Substitutions in a nanobody against a DUF6980 domain-containing protein

The target was a DUF6980 domain-containing protein from Gammaproteobacteria, possibly a single domain of it. Its site combined a helical surface with a neighboring loop region bearing acidic side chains.

Target sequence: MNCSDFKKYWIEGDINDLDADLQEKVLDHFHSCEACSDAALAATLENRGVKVCDYPCVHMAQYAEFYCEQHPDAKDCHDAVIHYDEVFDEYSIPHGDGASQMTIKNCPWCGTKLPASKRDLWFSKLESLGFDDPWDQEIPKEFKSKLWRQHS

Starting nanobody: QVQLVESGGGLVQAGGSLRLSCTASGRTSSLYAMAWFRQAPGKERDRVSAIFLLSGSTWYHDSVKGRFTISRDNAKNTVYLQMNSLKPEDTAVYYCAASLLLFDEPISDYQYWGQGTQVTVSS

The nanobody's CDR3 lay mainly against the helices, near target L27, F30, L41, T44 and R48, while CDR2 met the loop around target E69, Q70 and D79. Numbering ran sequentially along each chain, without an antibody scheme. All structures and binding effects were computed, and none was tested experimentally. Each round made substitutions in the parent, the best nanobody so far.

Round 1 was L101F, F103Q and E105P vs. the parent: weaker predicted binding. In CDR3, L101 had rested on target T44, F103 had covered target L41, T44, L45 and R48, and E105 had formed a salt bridge with that arginine. The variant could not be placed reliably, so its contacts offered no explanation.

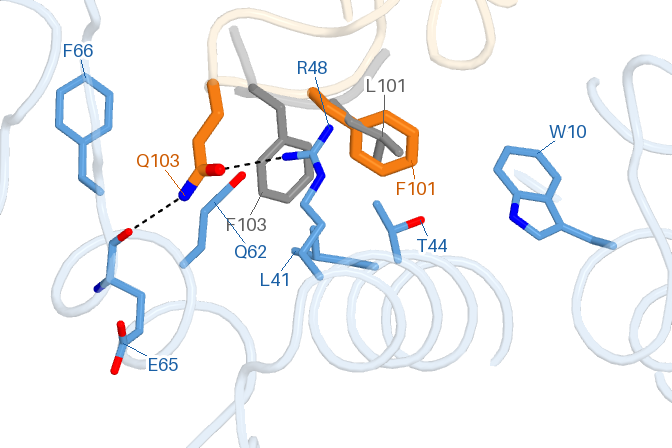
F103Q and L101F near target W10, L41, T44 and R48, with old side chains gray, new ones orange and target residues blue. Only one of the repeated predictions is pictured each time, with dashes for its possible hydrogen bonds; only those that persist from model to model count as bonds in the text.

According to the prediction, L101W with E105I made the binder far worse at holding the target in round 2. Its position was again uncertain. Tryptophan may have been too bulky beside target T44, and isoleucine could not keep the salt bridge to target R48.

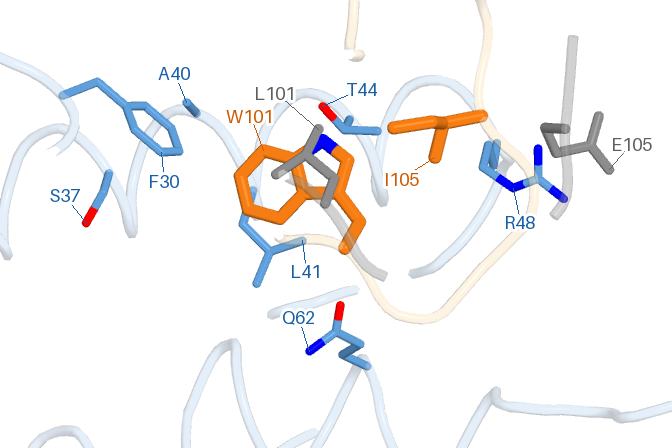
L101W and E105I near target F30, L41, T44 and R48.

In round 3, W59R and Y112V left predicted binding about unchanged. CDR2 residue 59 traded a hydrogen bond to target E69 for contact with target Q70. In CDR3, valine lost the tyrosine's contact with target L27 and hydrogen bond to target H31. Those interactions seemed dispensable, or were offset as binder L102 shifted toward target L41 and T44. The parent stayed.

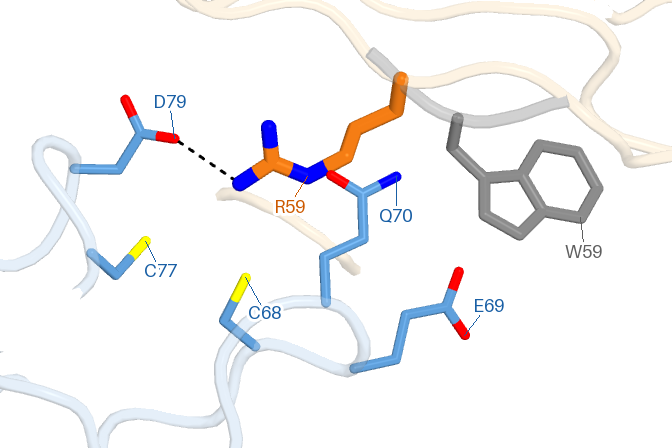
W59R near target E69, Q70 and D79.

Entry note, round 4: the L101S, F103Y, D109H variant was predicted to bind far less tightly than the parent. No dependable binding mode emerged. Both hydrophobic side chains near target T44 had become more polar, and the salt bridge from D109 to target R48 was removed. Any of these could have contributed.

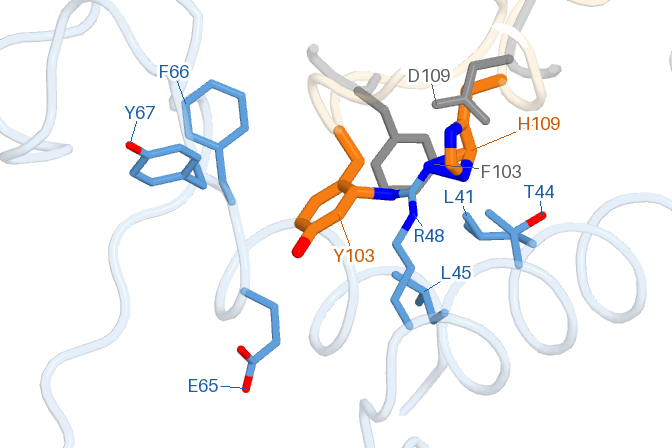
F103Y and D109H near target L41, T44, L45 and R48.

Round 5 considered S57H with Q111Y. Predicted affinity was lowered relative to the parent, and the placement was unreliable. S57 in CDR2 had only grazed target Q70, H71 and D79, while Q111 in CDR3 had lain against target W10 and L27. Both side chains grew, so crowding was possible.

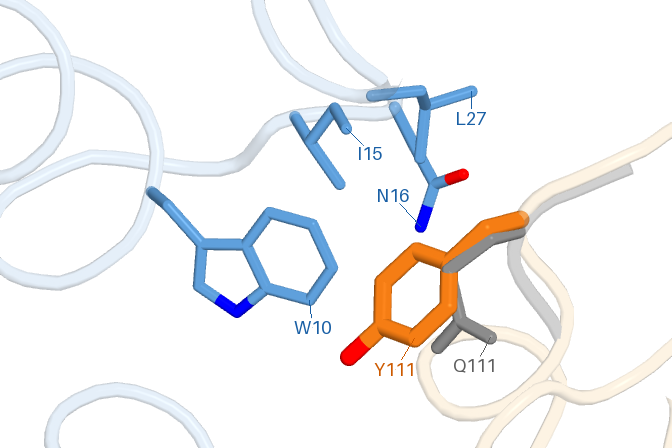
Q111Y near target W10, I15, N16 and L27.

Round 6 was R27E, L54F and S55G vs. the parent: far weaker in the prediction, with no trustworthy complex. R27 in CDR1 had leaned on target H31, and its charge was now reversed. In CDR2, phenylalanine enlarged the peripheral L54, while glycine removed the hydroxyl through which S55 had bonded to target D79.

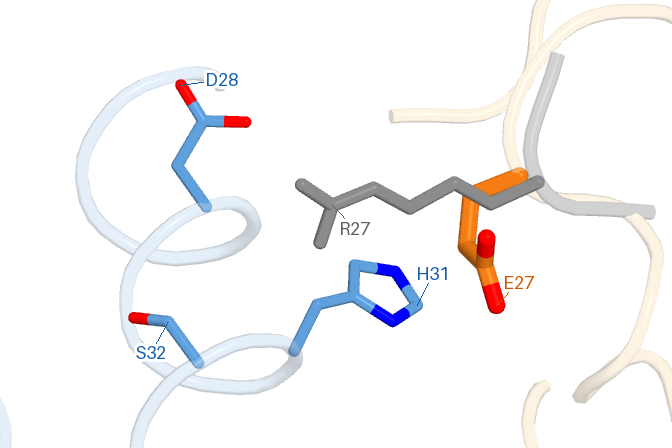
R27E near target D28, H31 and S32, with the variant laid onto the earlier design's pose.

According to the round 7 prediction, S30L, T58P and L102A made the binder far worse at holding the target. Its orientation was unresolved. S30 in CDR1 had merely brushed target H31, but T58 had hydrogen-bonded to target Q70 through backbone and side chain. Proline has neither an amide hydrogen nor a hydroxyl, and alanine shortened the leucine that had reached target Y63 and F66.

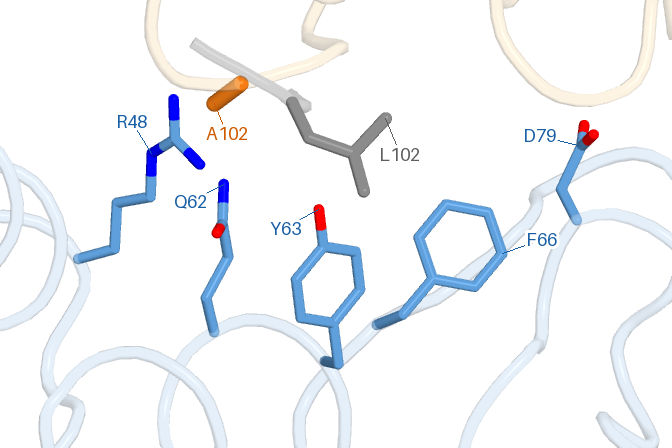
L102A near target Q62, Y63 and F66.

In round 8, F52R, S55Y and F103Q strengthened predicted binding. In CDR2, R52 kept the phenylalanine's contact with target D79, reached target F66 and hydrogen-bonded to the backbone of target Y67. Y55 lay against target H78 and D79, and binder S57 gained hydrogen bonds to that aspartate. Q103 gave up target L41 and L45 but hydrogen-bonded to target R48. A cation plausibly suited the acidic loop, though no substitution was isolated. This variant became the parent.

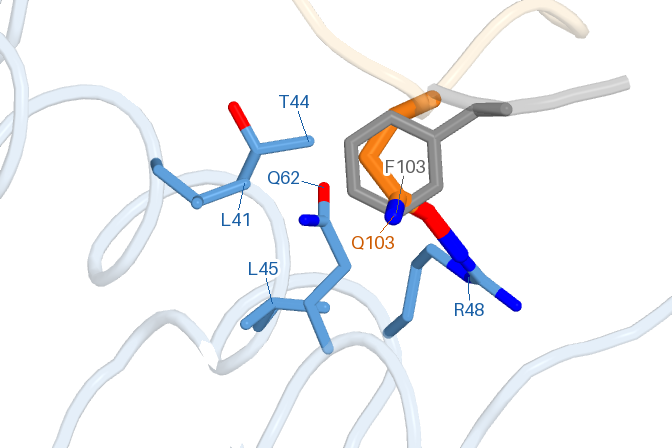
F103Q near target L41, T44, L45 and R48.

Entry note, round 9: the R52W, Y55S, Q103F variant was predicted to bind less tightly than the parent. W52 touched only target D79, and the hydrogen bonds from position 52 to target Y67, 57 to target D79 and 103 to target R48 disappeared. The result fitted a preference for that polar network over aromatic rings at 52 and 103.

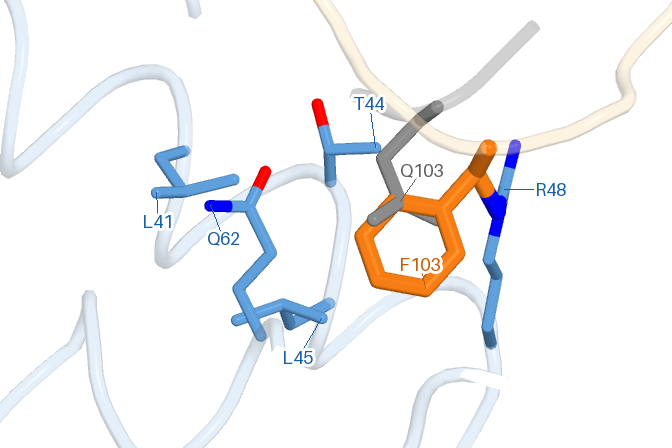
Q103F near target L45, R48 and Q62.

Round 10 considered L54D with D109S. Predicted affinity was sharply lowered, and no reliable arrangement was found. In this parent, L54 had only skimmed target D79 and V81, and D109 target T44, so lost contacts explained little. The new aspartate may have been repelled by target D79.

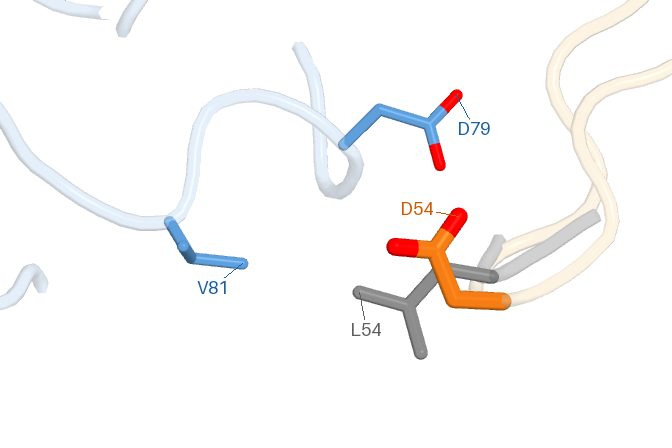
L54D near target D79 and V81.

Round 11 was S108K and Q111Y vs. the parent: roughly equivalent in the prediction. In CDR3, K108 turned a faint contact with target N16 into a backbone hydrogen bond, and Y111 added target I15 to W10 and L27. Binder Q103 meanwhile lost its side-chain bond to target R48, perhaps offsetting the gains. Tyrosine evidently could fit at 111, but the parent stayed.

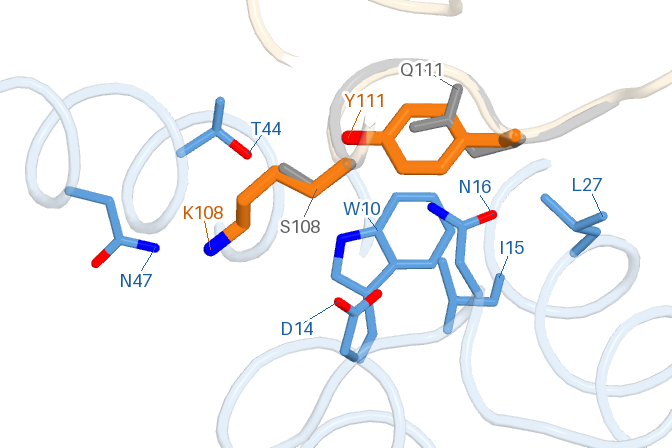
Q111Y and S108K near target W10, I15, N16 and L27.

According to the prediction, G56P with Q103H made the binder far worse at holding the target in round 12. Proline abolished the backbone hydrogen bond from G56 to target D79, and binder Y55 also lost its hold there. H103 stayed against target T44 and R48 without the glutamine's hydrogen bond. New salt bridges, from binder R47 to target E69 and R52 to target D79, apparently could not compensate.

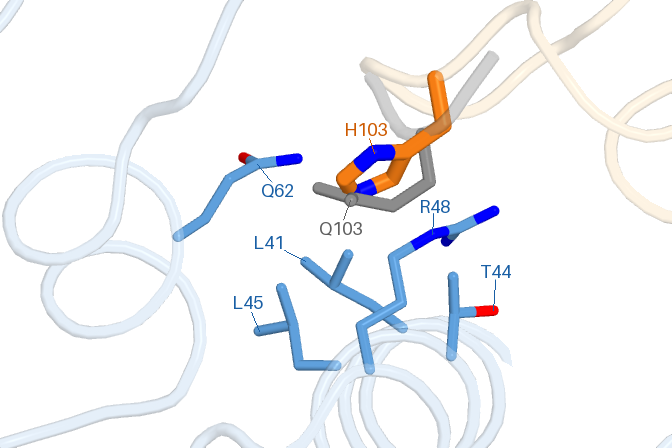
Q103H near target T44 and R48.

In round 13, I107V and Y112R left predicted binding essentially unchanged. CDR3 residue 107 remained marginal beside target N16. R112 kept contact with target L27 and exchanged the hydrogen bond to target H31 for one to target Q23 and a salt bridge with target E24. As in round 3, position 112 looked tolerant. Neither substitution was kept.

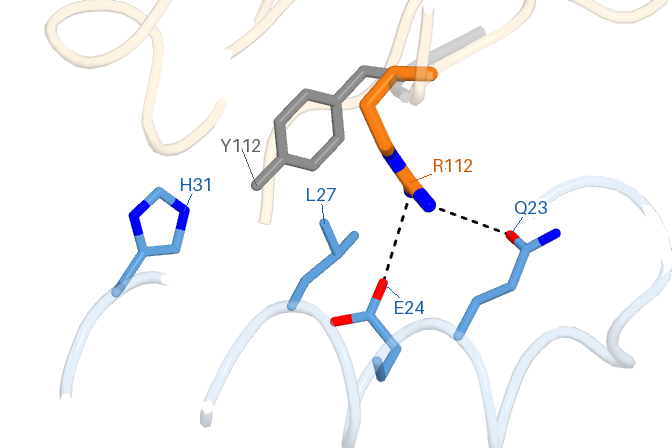
Y112R near target Q23, E24, L27 and H31.

Entry note, round 14: the Y55S, E105P variant was predicted to bind more tightly than the parent, and replaced it. S55 gave up the ring's contacts but hydrogen-bonded to target D79, which lost its bonds to binder S57 and gained a salt bridge with binder R52. E105 had by now only grazed target Y67, and P105 made no lasting contact. Proline may have helped by shaping CDR3, although it was not tested alone.

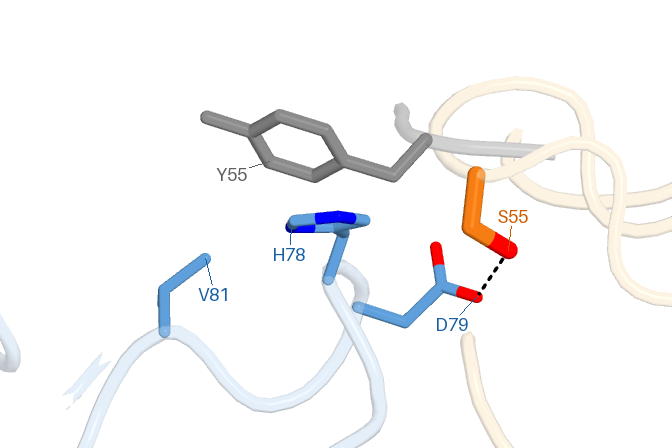
Y55S near target H78, D79 and V81.

Round 15 considered S57Y with Y110N. Predicted affinity was greatly lowered, and the binder's location was uncertain. S57 had sat loosely among target C68, Q70, H71, C77 and D79, where a ring may not have fitted, echoing the histidine in round 5. Y110 in CDR3 had bonded to target N16 through its backbone, so the asparagine's role was unclear.

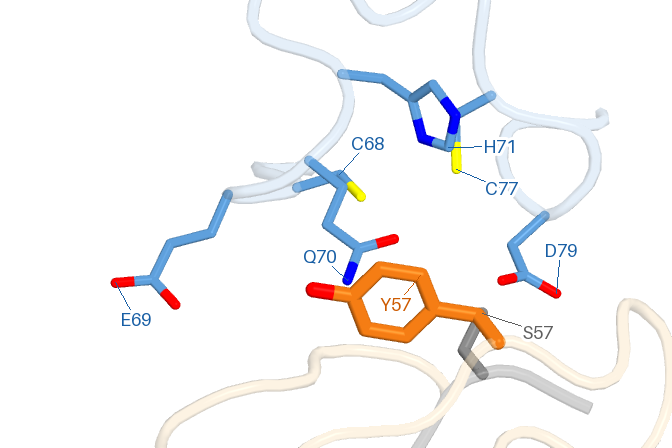
S57Y near target C68, Q70, H71, C77 and D79.

Round 16 was S55Y and L101F vs. the parent: stronger predicted binding, and both were carried forward. L101 had touched target F30 and L41, whereas F101 also reached target W10, A40 and T44, apparently filling a largely hydrophobic pocket. Y55 again covered target H78 and D79, and binder G56 and S57 regained hydrogen bonds to that aspartate, while the R52 salt bridge went. The variant differed from the weaker one of round 1 only by R52 and Y55, suggesting that these CDR3 substitutions depended on CDR2.

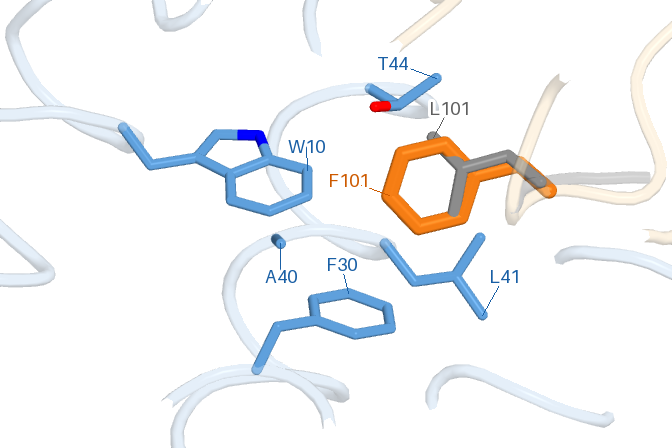
L101F near target W10, F30, A40, L41 and T44.

According to the round 17 prediction, S57G and T58D made the binder worse at holding the target. G57 kept its backbone bond to target D79 but lost the hydroxyl's, and binder G56 let go too. D58 preserved the bonds to target Q70, but the salt bridge from framework K65 to target E69 was lost. Extra negative charge may have suited this loop poorly.

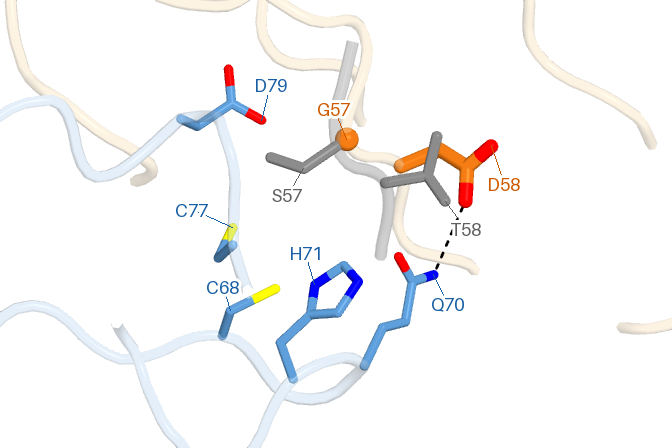
S57G and T58D near target Q70, H71 and D79.

In round 18, L54K and D104M left predicted binding about unchanged. K54, like the leucine, scarcely reached target D79. In CDR3, D104 had rested on target Y67, while M104 only brushed target R48. Neither new side chain found a firm partner, and the parent was retained.

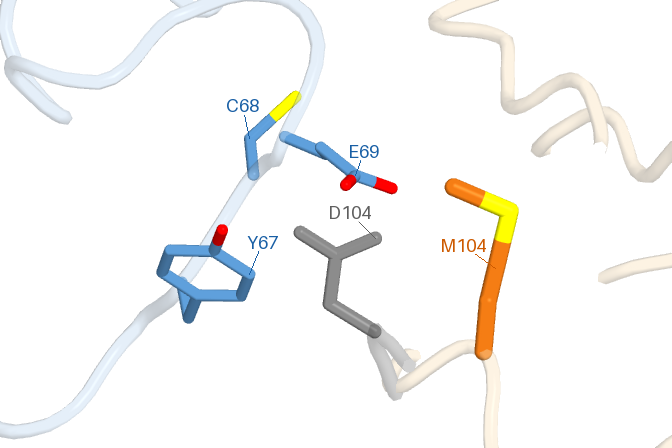
D104M near target Y67, C68 and E69.

The best design overall came from round 16 and carried F52R, S55Y, L101F, F103Q and E105P. It was predicted to bind far better than the starting nanobody, with moderate confidence in its interface.

Final nanobody: QVQLVESGGGLVQAGGSLRLSCTASGRTSSLYAMAWFRQAPGKERDRVSAIRLLYGSTWYHDSVKGRFTISRDNAKNTVYLQMNSLKPEDTAVYYCAASLFLQDPPISDYQYWGQGTQVTVSS

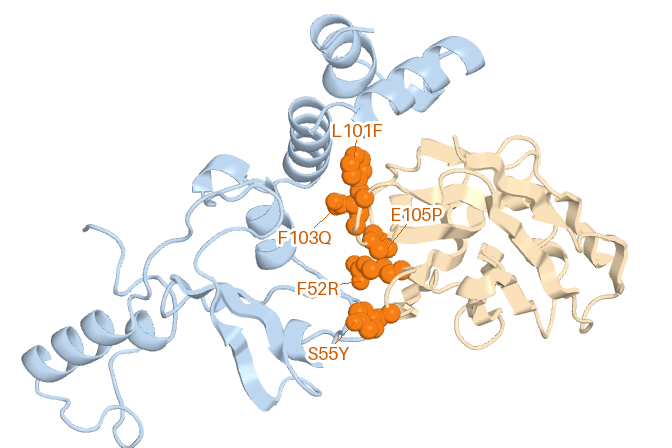
The whole final complex, with the target pale blue, the binder pale orange and side chains that differ from the start as orange spheres.

The predictions favored a binder that gripped both parts of the site, though substitutions always came in groups, leaving individual preferences as inferences. Against the target's acidic loop, they favored arginine at binder position 52, tyrosine or serine at 55, and the G56, S57, T58 stretch hydrogen-bonding to target D79 and Q70. Against the helices, they favored phenylalanine at 101 in the pocket around target W10, F30 and L41, provided R52 and Y55 were present. Leucine at 102 covered target Y63 and F66, glutamine at 103 hydrogen-bonded to target R48, and proline was accommodated at 105. Position 112 tolerated varied side chains. The changes to avoid were those confined to disfavored variants, notably proline at 56 or 58, rings at 57, aspartate at 54 or 58, and tryptophan or serine at 101.